Nanobody mutations at the Phi92_gp024 interface

The target is Phi92_gp024: MYKLYKGKDKFTGNTSGFYVTPRGVAVFDWIPGTPDREMISLVKLSEQEYTYGDITTFYSRAENPKLIAEWE

The starting nanobody, numbered sequentially along its chain: EVQLVESGGGLVQPGGSLRLSCAASGSGFDIVVMAWYRQAPGKGRELVAGINSGGSTHYADSVKGRFTISRDNAKNTLYLQMNSLRPEDTAVYYCAFFVKRGGSPYLSTYWGQGTLVTVSS

Computed backbone of the complex, before any changes:
């Protein structure tokens, strides 16, 4: 199960994407004005190149995360 | 630190072409994605095209078939070839680099200052 959340990163204060996967979590700045579907496309474009951290990265940093998309 | 400088904007007639460049400088990071965004007056910034380190590309529907994103890894330079330009392509165009450092799961985004493209008769 792959999930993309949008929320505030508690450590940076930035609006961020949290890409939660079986391999772990990647975090990136949500680009202002980017529609959700375009961010999903960019995430999928580069998912093999991300460095993944532990799931606790998501729990400790994400503030009010909203699920944007999920897939198998 | 990463610094990005765009160039190649200008005034062009409908149907014309322009080529944008974005030169990156700096060290200590791996580039994951390079992208072009644009922002028309009074509107939000929108994605135009993206390319990953392996050369795979994505285009917004509004530019597909007319714009080509490419990169020169040796020069750390990103390009956008814009053909068949239309008045609605008028915007400030920004390059963005998504980069990672070491084993960190966090990608940093760096932006250029923008280059203006005006498509008008």
């Amino acid at each position: 199960m792959y999930k993309l959340y949008k929320g505030k990163d508690k450590f940076t204060g930035n609006t961020s994407g949290f890409y939660v996967t079986p391999r772990g979590v990647a975090v990136f700045d949500w680009i202002p004005g980017t529609p959700d579907r375009e961010m999903i496309s960019l995430v999928k474009l580069s998912e093999q190149e991300y460095t993944y951290g532990d799931i606790t990265t998501f729990y400790s940093r994400a503030e009010n995360p909203k699920l944007i998309a999920e897939w198998e | 630190e990463v610094q990005l400088v765009e160039s190649g904007g200008g005034l062009v007639q409908p149907g014309g072409s322009l080529r944008l460049s974005c030169a990156a400088s700096g060290s200590g990071f791996d580039i994951v994605v390079m992208a072009w965004y644009r922002q028309a007056p009074g509107k939000g910034r929108e994605l135009v095209a993206g390319i990953n380190s392996g050369g795979s590309t994505h285009y917004a529907d509004s530019v597909k078939g007319r714009f080509t994103i490419s990169r020169d890894n040796a020069k750390n330079t990103l390009y956008l070839q814009m053909n068949s330009l239309r008045p609605e392509d008028t915007a400030v165009y920004y390059c963005a680099f998504f980069v990672k450092r070491g084993g960190s799961p966090y990608l940093s985004t760096y932006w250029g200052q923008g280059t203006l493209v005006t498509v008008s008769s």

All structures and binding effects here are computed predictions, not measurements, and may be mistaken.

What does Y106->E in CDR3 do? It is predicted to impair binding. The tyrosine lies against target V27, T57 and R61 and hydrogen-bonds to R61, whereas the mutant cannot be placed reliably. Glutamate might seem a natural partner for arginine, but it offers less nonpolar surface and may be repelled by nearby target D9 and D29. The starting design remains the parent sequence.

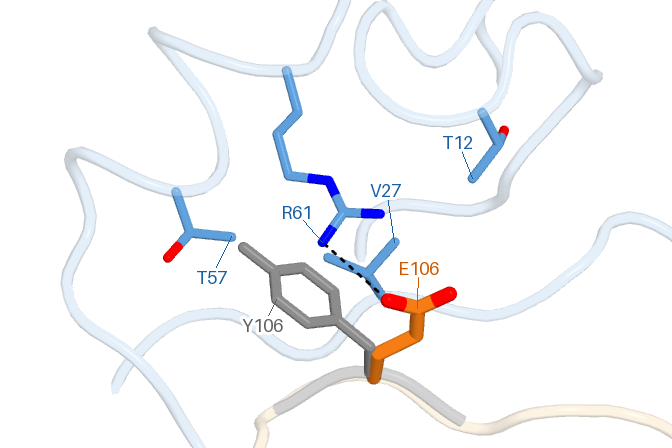
Y106->E, with the old side chain in gray, the new one in orange and target T12, V27, T57 and R61 in blue. Dashes in these pictures mark polar contacts in a single prediction; the text goes by what most predictions agree on, which may be fewer bonds.

How does G50->K in CDR2 fare? This mutation is predicted to impair binding and is dropped. The glycine only grazes target L45, and the mutant has no dependable bound model. A long, charged side chain may not fit there.

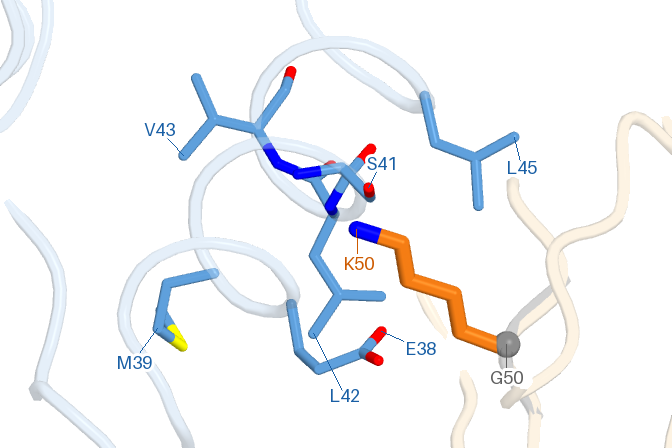
G50->K laid onto the earlier design's pose, near target E38, L42 and L45.

What follows from G102->L/P105->L in CDR3? Predicted binding is about unchanged, so the parent sequence stays. Binder position 102 loses its faint contact with target T51. At 105, leucine rests against target T51 and Y52 but gives up proline's contact with G53 and backbone hydrogen bond with V27. Gains elsewhere, including binder F98 against target L42, may compensate.

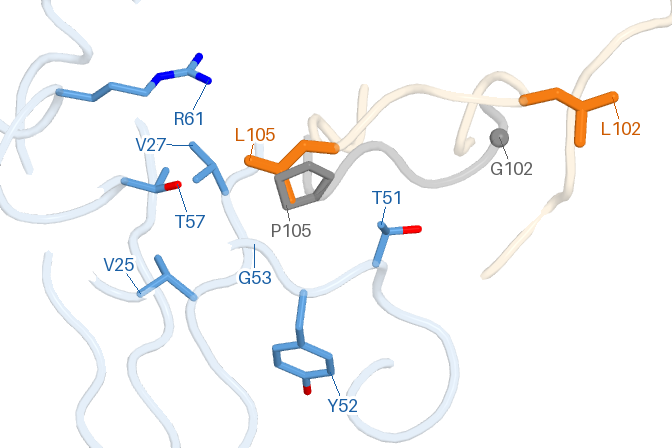
G102->L/P105->L near target V27, T51, Y52 and G53.

What is the effect of T57->Y in CDR2? It is predicted to impair binding, though with some doubt, and is not kept. The threonine only brushes target L45 and the mutant's placement is uncertain, so the contacts offer no explanation.

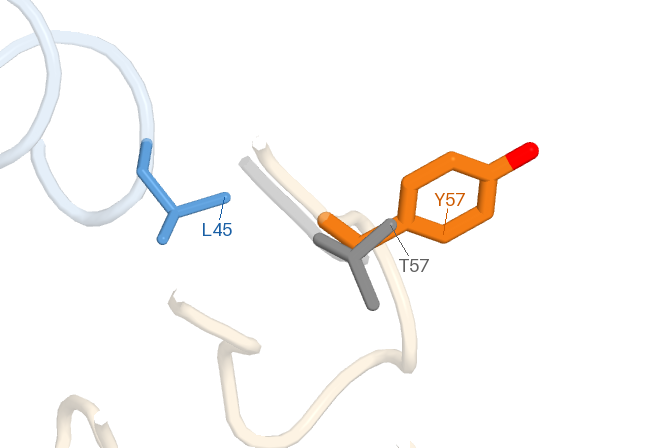
T57->Y beside target L45.

How does the interface respond to K100->E in CDR3? The charge reversal is predicted to impair binding, and lysine stays. It hydrogen-bonds to target T51 and the backbone of E49. No reliable complex emerges for glutamate, which probably cannot replace lysine as a hydrogen-bond donor and may be repelled by E49.

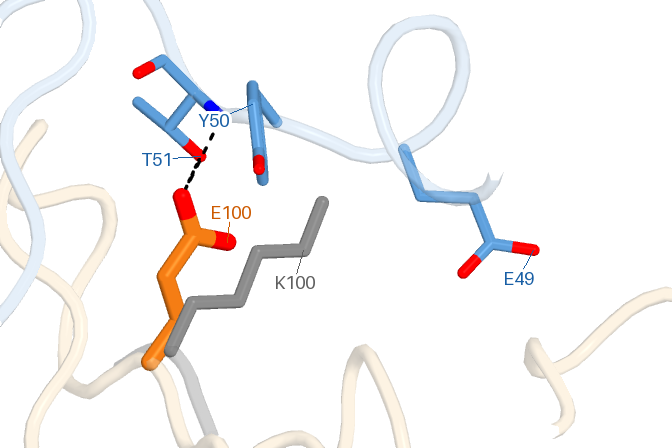
K100->E with target E49, Y50 and T51.

What happens with N52->G/S53->T in CDR2? Together they are predicted to improve binding, and this mutant becomes the parent sequence. Glycine gives up asparagine's hydrogen bond to the backbone of target L45, while threonine leans against target E49 instead of hydrogen-bonding to it. In exchange, the backbones of binder T53 and V32 now bond to target S46, and binder H58 meets L45. The loops may settle more closely, but neither mutation can be credited alone.

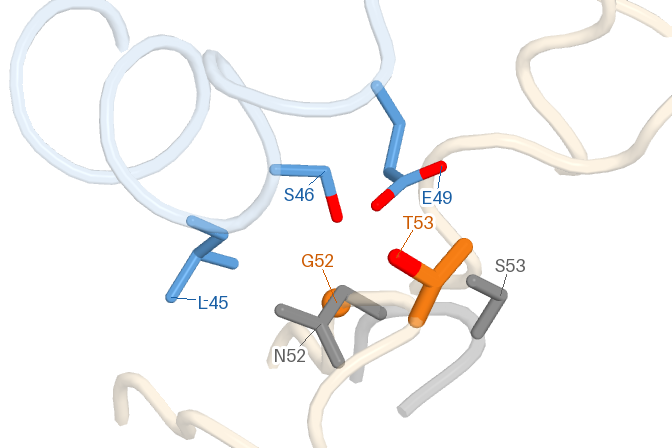
N52->G/S53->T with target L45, S46 and E49.

Where does L107->N in CDR3 lead? It is predicted to impair binding severely and is discarded. The leucine sits against target F28 and Y50 while its backbone pairs with V27. The mutant has no trustworthy placement, plausibly because a polar amide suits those aromatic rings poorly.

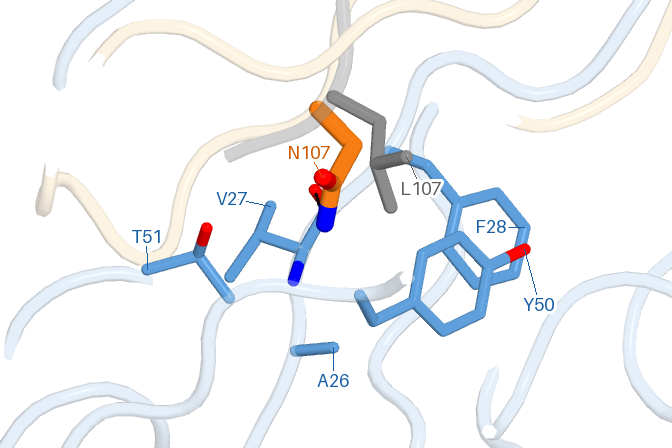
L107->N near target V27, F28 and Y50.

What about P105->A in the same loop? Alanine is predicted to impair binding greatly, so proline stays. Proline contacts target Y52 and G53 and shares a backbone hydrogen bond with V27; the mutant's bound arrangement is unresolved. Since leucine is tolerated in the earlier double mutant, lost side-chain surface may matter more than lost rigidity.

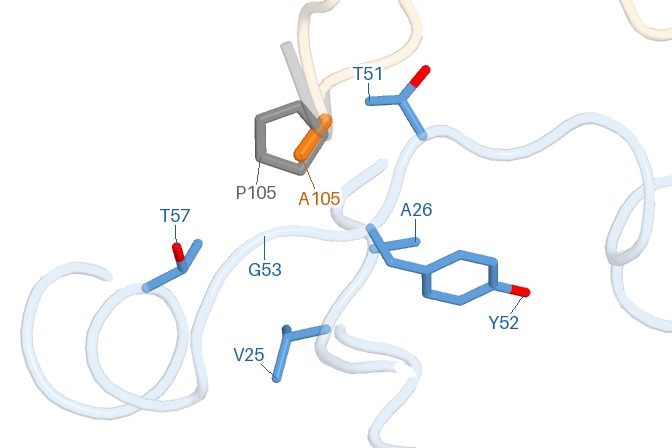
P105->A near target Y52, G53 and T57.

How does G52->P in CDR2 turn out? It is predicted to impair binding sharply and is set aside. Glycine makes only glancing contact with target L45 and S46, and the mutant cannot be positioned with confidence. Proline's ring may crowd this spot or forbid the backbone shape the loop needs.

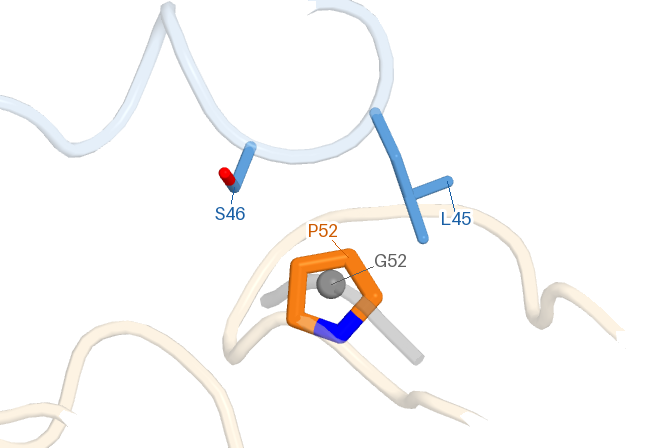
G52->P beside target L45 and S46.

What comes of Y106->R in CDR3? Arginine is predicted to improve binding and enters the parent sequence. The tyrosine it replaces touches target V27 and hydrogen-bonds to D29. Arginine forms salt bridges with target D9 and D29, hydrogen-bonds to S16 and lies along T12, V27 and F28. Binder T109 also gains a hydrogen bond to D29. Pairing with this acidic patch seems to outweigh losses such as the bond between binder K100 and target T51.

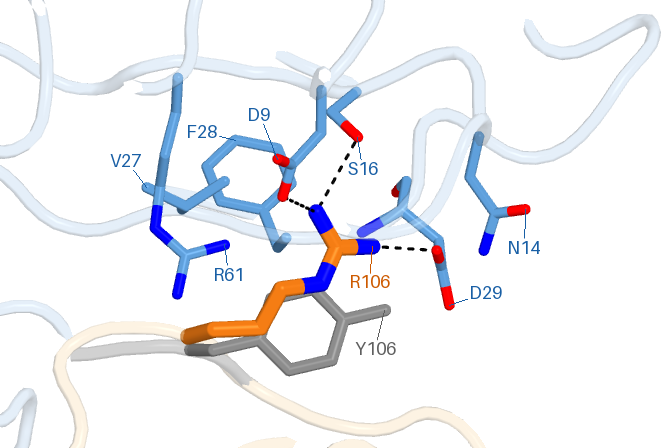
Y106->R among target D9, S16, V27, F28 and D29.

What does G50->T/T109->M, spanning CDR2 and CDR3, do? The pair is predicted to impair binding heavily and is dropped. The mutant lacks a reliable bound model. Threonine may crowd target L42 and L45, which glycine just skims, and methionine cannot reproduce the hydrogen bond from binder T109 to target D29. Either could be responsible.

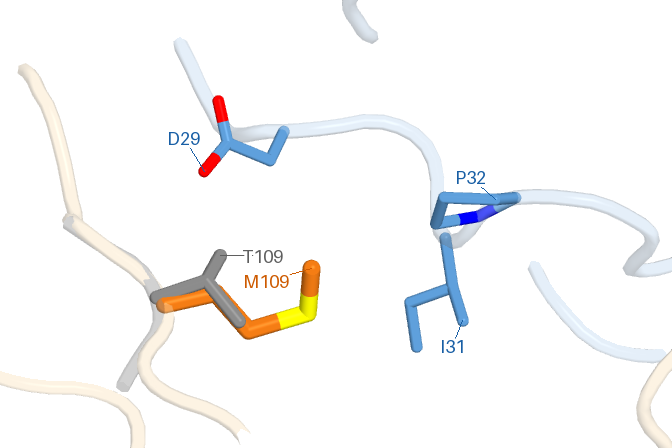
T109->M near target D29, I31 and P32.

How does F98->W in CDR3 compare with the parent sequence? It is predicted to improve binding and is carried forward. Phenylalanine rests on target I31, while tryptophan also reaches F28, M39, L42 and V43. Its larger ring appears to fill this hydrophobic patch more completely.

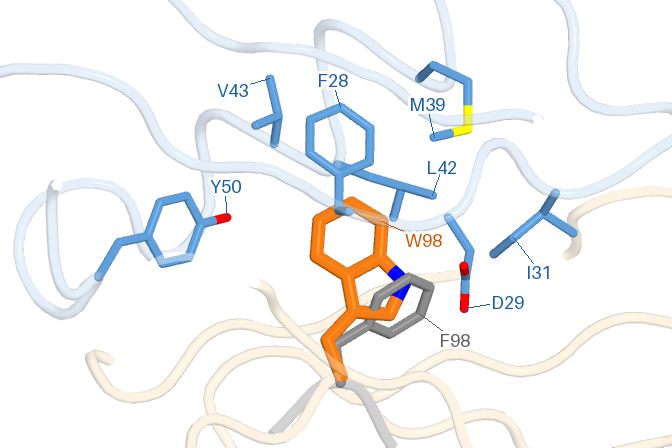
F98->W among target F28, I31, M39, L42 and V43.

What results from G50->I/T109->P? This combination is predicted to impair binding severely and is not kept. No convincing complex is found. Isoleucine adds bulk where glycine lightly meets target L42 and L45, and proline lacks the backbone NH and hydroxyl that threonine can offer target D29. Crowding and lost hydrogen bonds are both plausible causes.

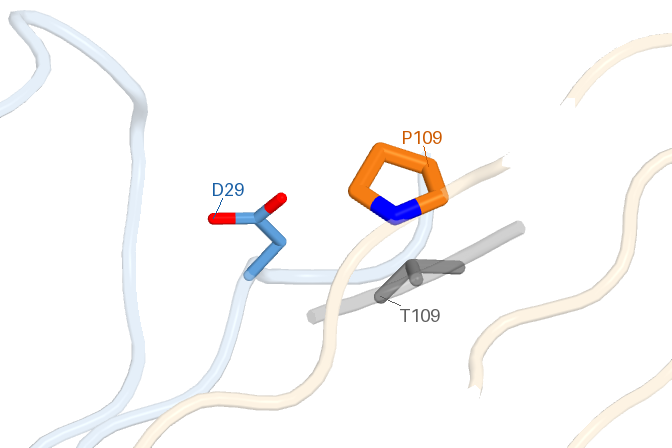
T109->P beside target D29.

What is the outcome of G52->Y in CDR2? It is predicted to impair binding greatly, so glycine remains. Tyrosine makes fuller contact with target L45, but binder V32 and T53 lose their backbone bonds to target S46, and binder L47 parts from target L42. The ring probably props the surfaces apart.

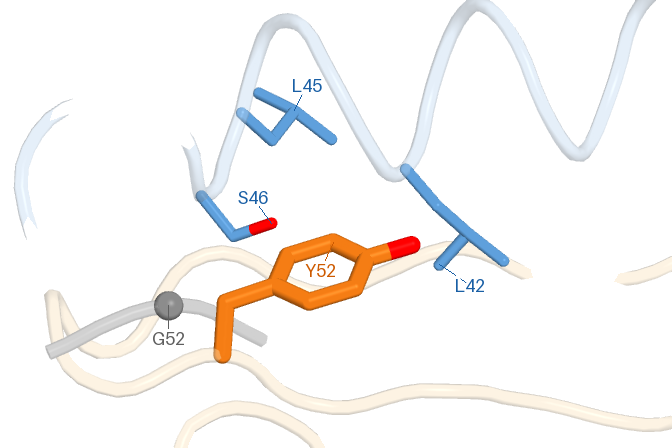
G52->Y with target L42, L45 and S46.

How does W98->F/R106->H in CDR3 fare? The double mutation is predicted to impair binding strongly and is discarded. Phenylalanine keeps target I31 and M39 but loses F28, L42 and V43. Histidine hydrogen-bonds to target D29 without arginine's salt bridges, and binder T109 lets go of D29. The share owed to each mutation is unknown.

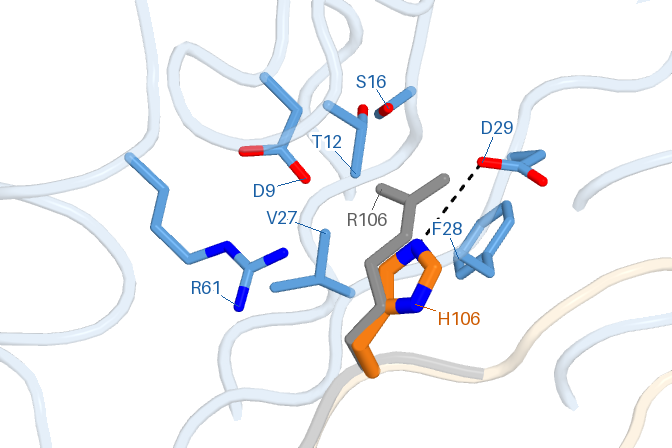
R106->H near target D9, V27, D29 and R61.

What happens with P105->G/R106->P? These mutations are predicted to impair binding drastically, leaving the parent sequence as it is. Glycine makes no lasting contact, forfeiting the backbone bond with target V27. Proline at 106 touches target V27 and R61 but cannot form salt bridges. New hydrogen bonds from binder W98 and L107 to the backbone of target D29 apparently fail to compensate.

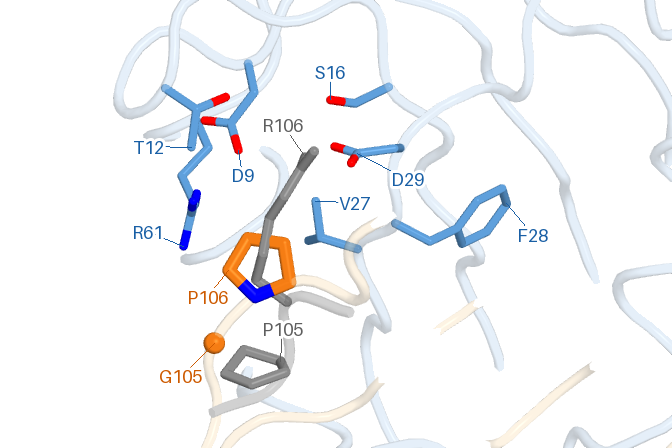
P105->G/R106->P near target D9, V27, D29 and R61.

What does A35->F in CDR1 bring? It is predicted to improve binding and joins the parent sequence. Alanine has no consistent contact, whereas phenylalanine reaches target I31 and L42, and binder H58 settles against target E38, L42 and L45. Binder W98 loses touch with target L42 and V43, so the rings at 35 and 98 seem to share the hydrophobic patch.

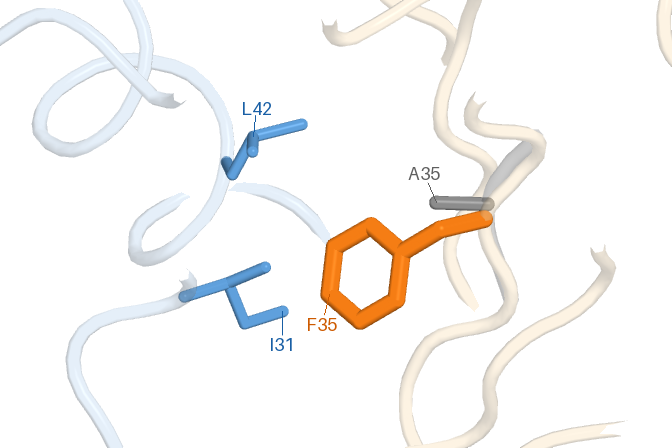
A35->F with target I31 and L42.

What is the effect of R106->F in CDR3? It is predicted to leave binding much the same, and arginine is retained. Phenylalanine trades the salt bridges with target D9 and D29 for a position against V27, T57 and R61. It also removes a positive charge from beside target R61, which may offset the loss.

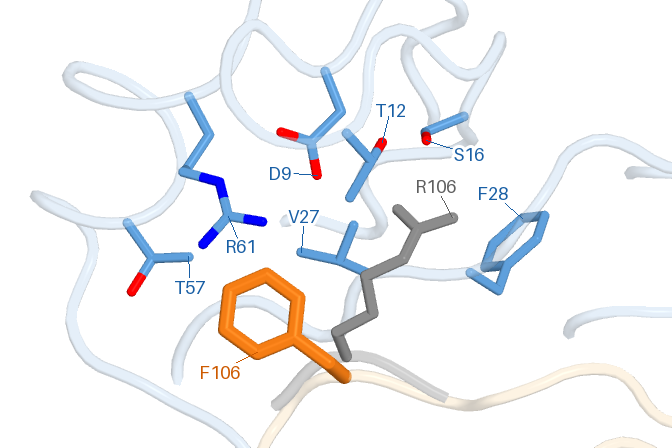
R106->F near target D9, V27, T57 and R61.

How does G103->I/R106->T in CDR3 turn out? Predicted binding holds roughly level, so the parent sequence stands. Isoleucine, like glycine, only grazes target T51. Threonine loses the salt bridges but hydrogen-bonds to target R61, and the backbone of binder G102 gains a bond to T51. These changes may balance out.

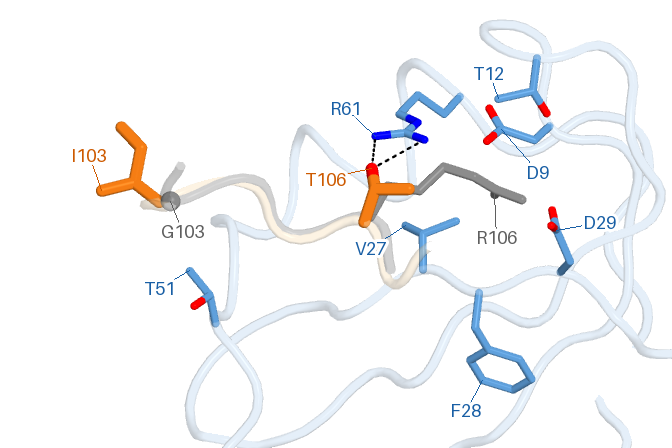
G103->I/R106->T near target D9, D29, T51 and R61.

The best design overall carries A35->F/N52->G/S53->T/F98->W/Y106->R, which together are predicted to improve binding greatly over the start: EVQLVESGGGLVQPGGSLRLSCAASGSGFDIVVMFWYRQAPGKGRELVAGIGTGGSTHYADSVKGRFTISRDNAKNTLYLQMNSLRPEDTAVYYCAFWVKRGGSPRLSTYWGQGTLVTVSS

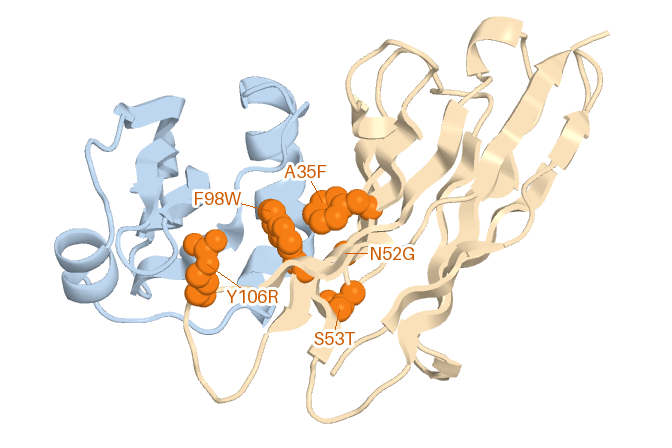
The final complex, with the target in pale blue, the binder in pale orange and side chains that differ from the start as orange spheres.

Against this target, the predictions favor large aromatic side chains at binder positions 35 and 98 to cover target F28, I31, M39 and L42, supported by framework Y37, L47 and W111. They favor a CDR3 whose backbone pairs with target V27 through P105 and L107, with lysine at 100 near target E49 and threonine at 109 bonding to target D29. Arginine at 106 suits target D9 and D29, although phenylalanine does about as well, as does threonine alongside G103->I. In CDR2, the favored arrangement is glycine at 50 and 52, threonine at 53 and histidine at 58, along the target's helical surface from E38 to E49.

The models argue against larger residues at binder positions 50 and 52, glutamate at 100 or 106, a smaller residue at 105 and a polar one such as asparagine at 107. Proline at 106 or 109 is also suspect, though each appears only alongside another mutation.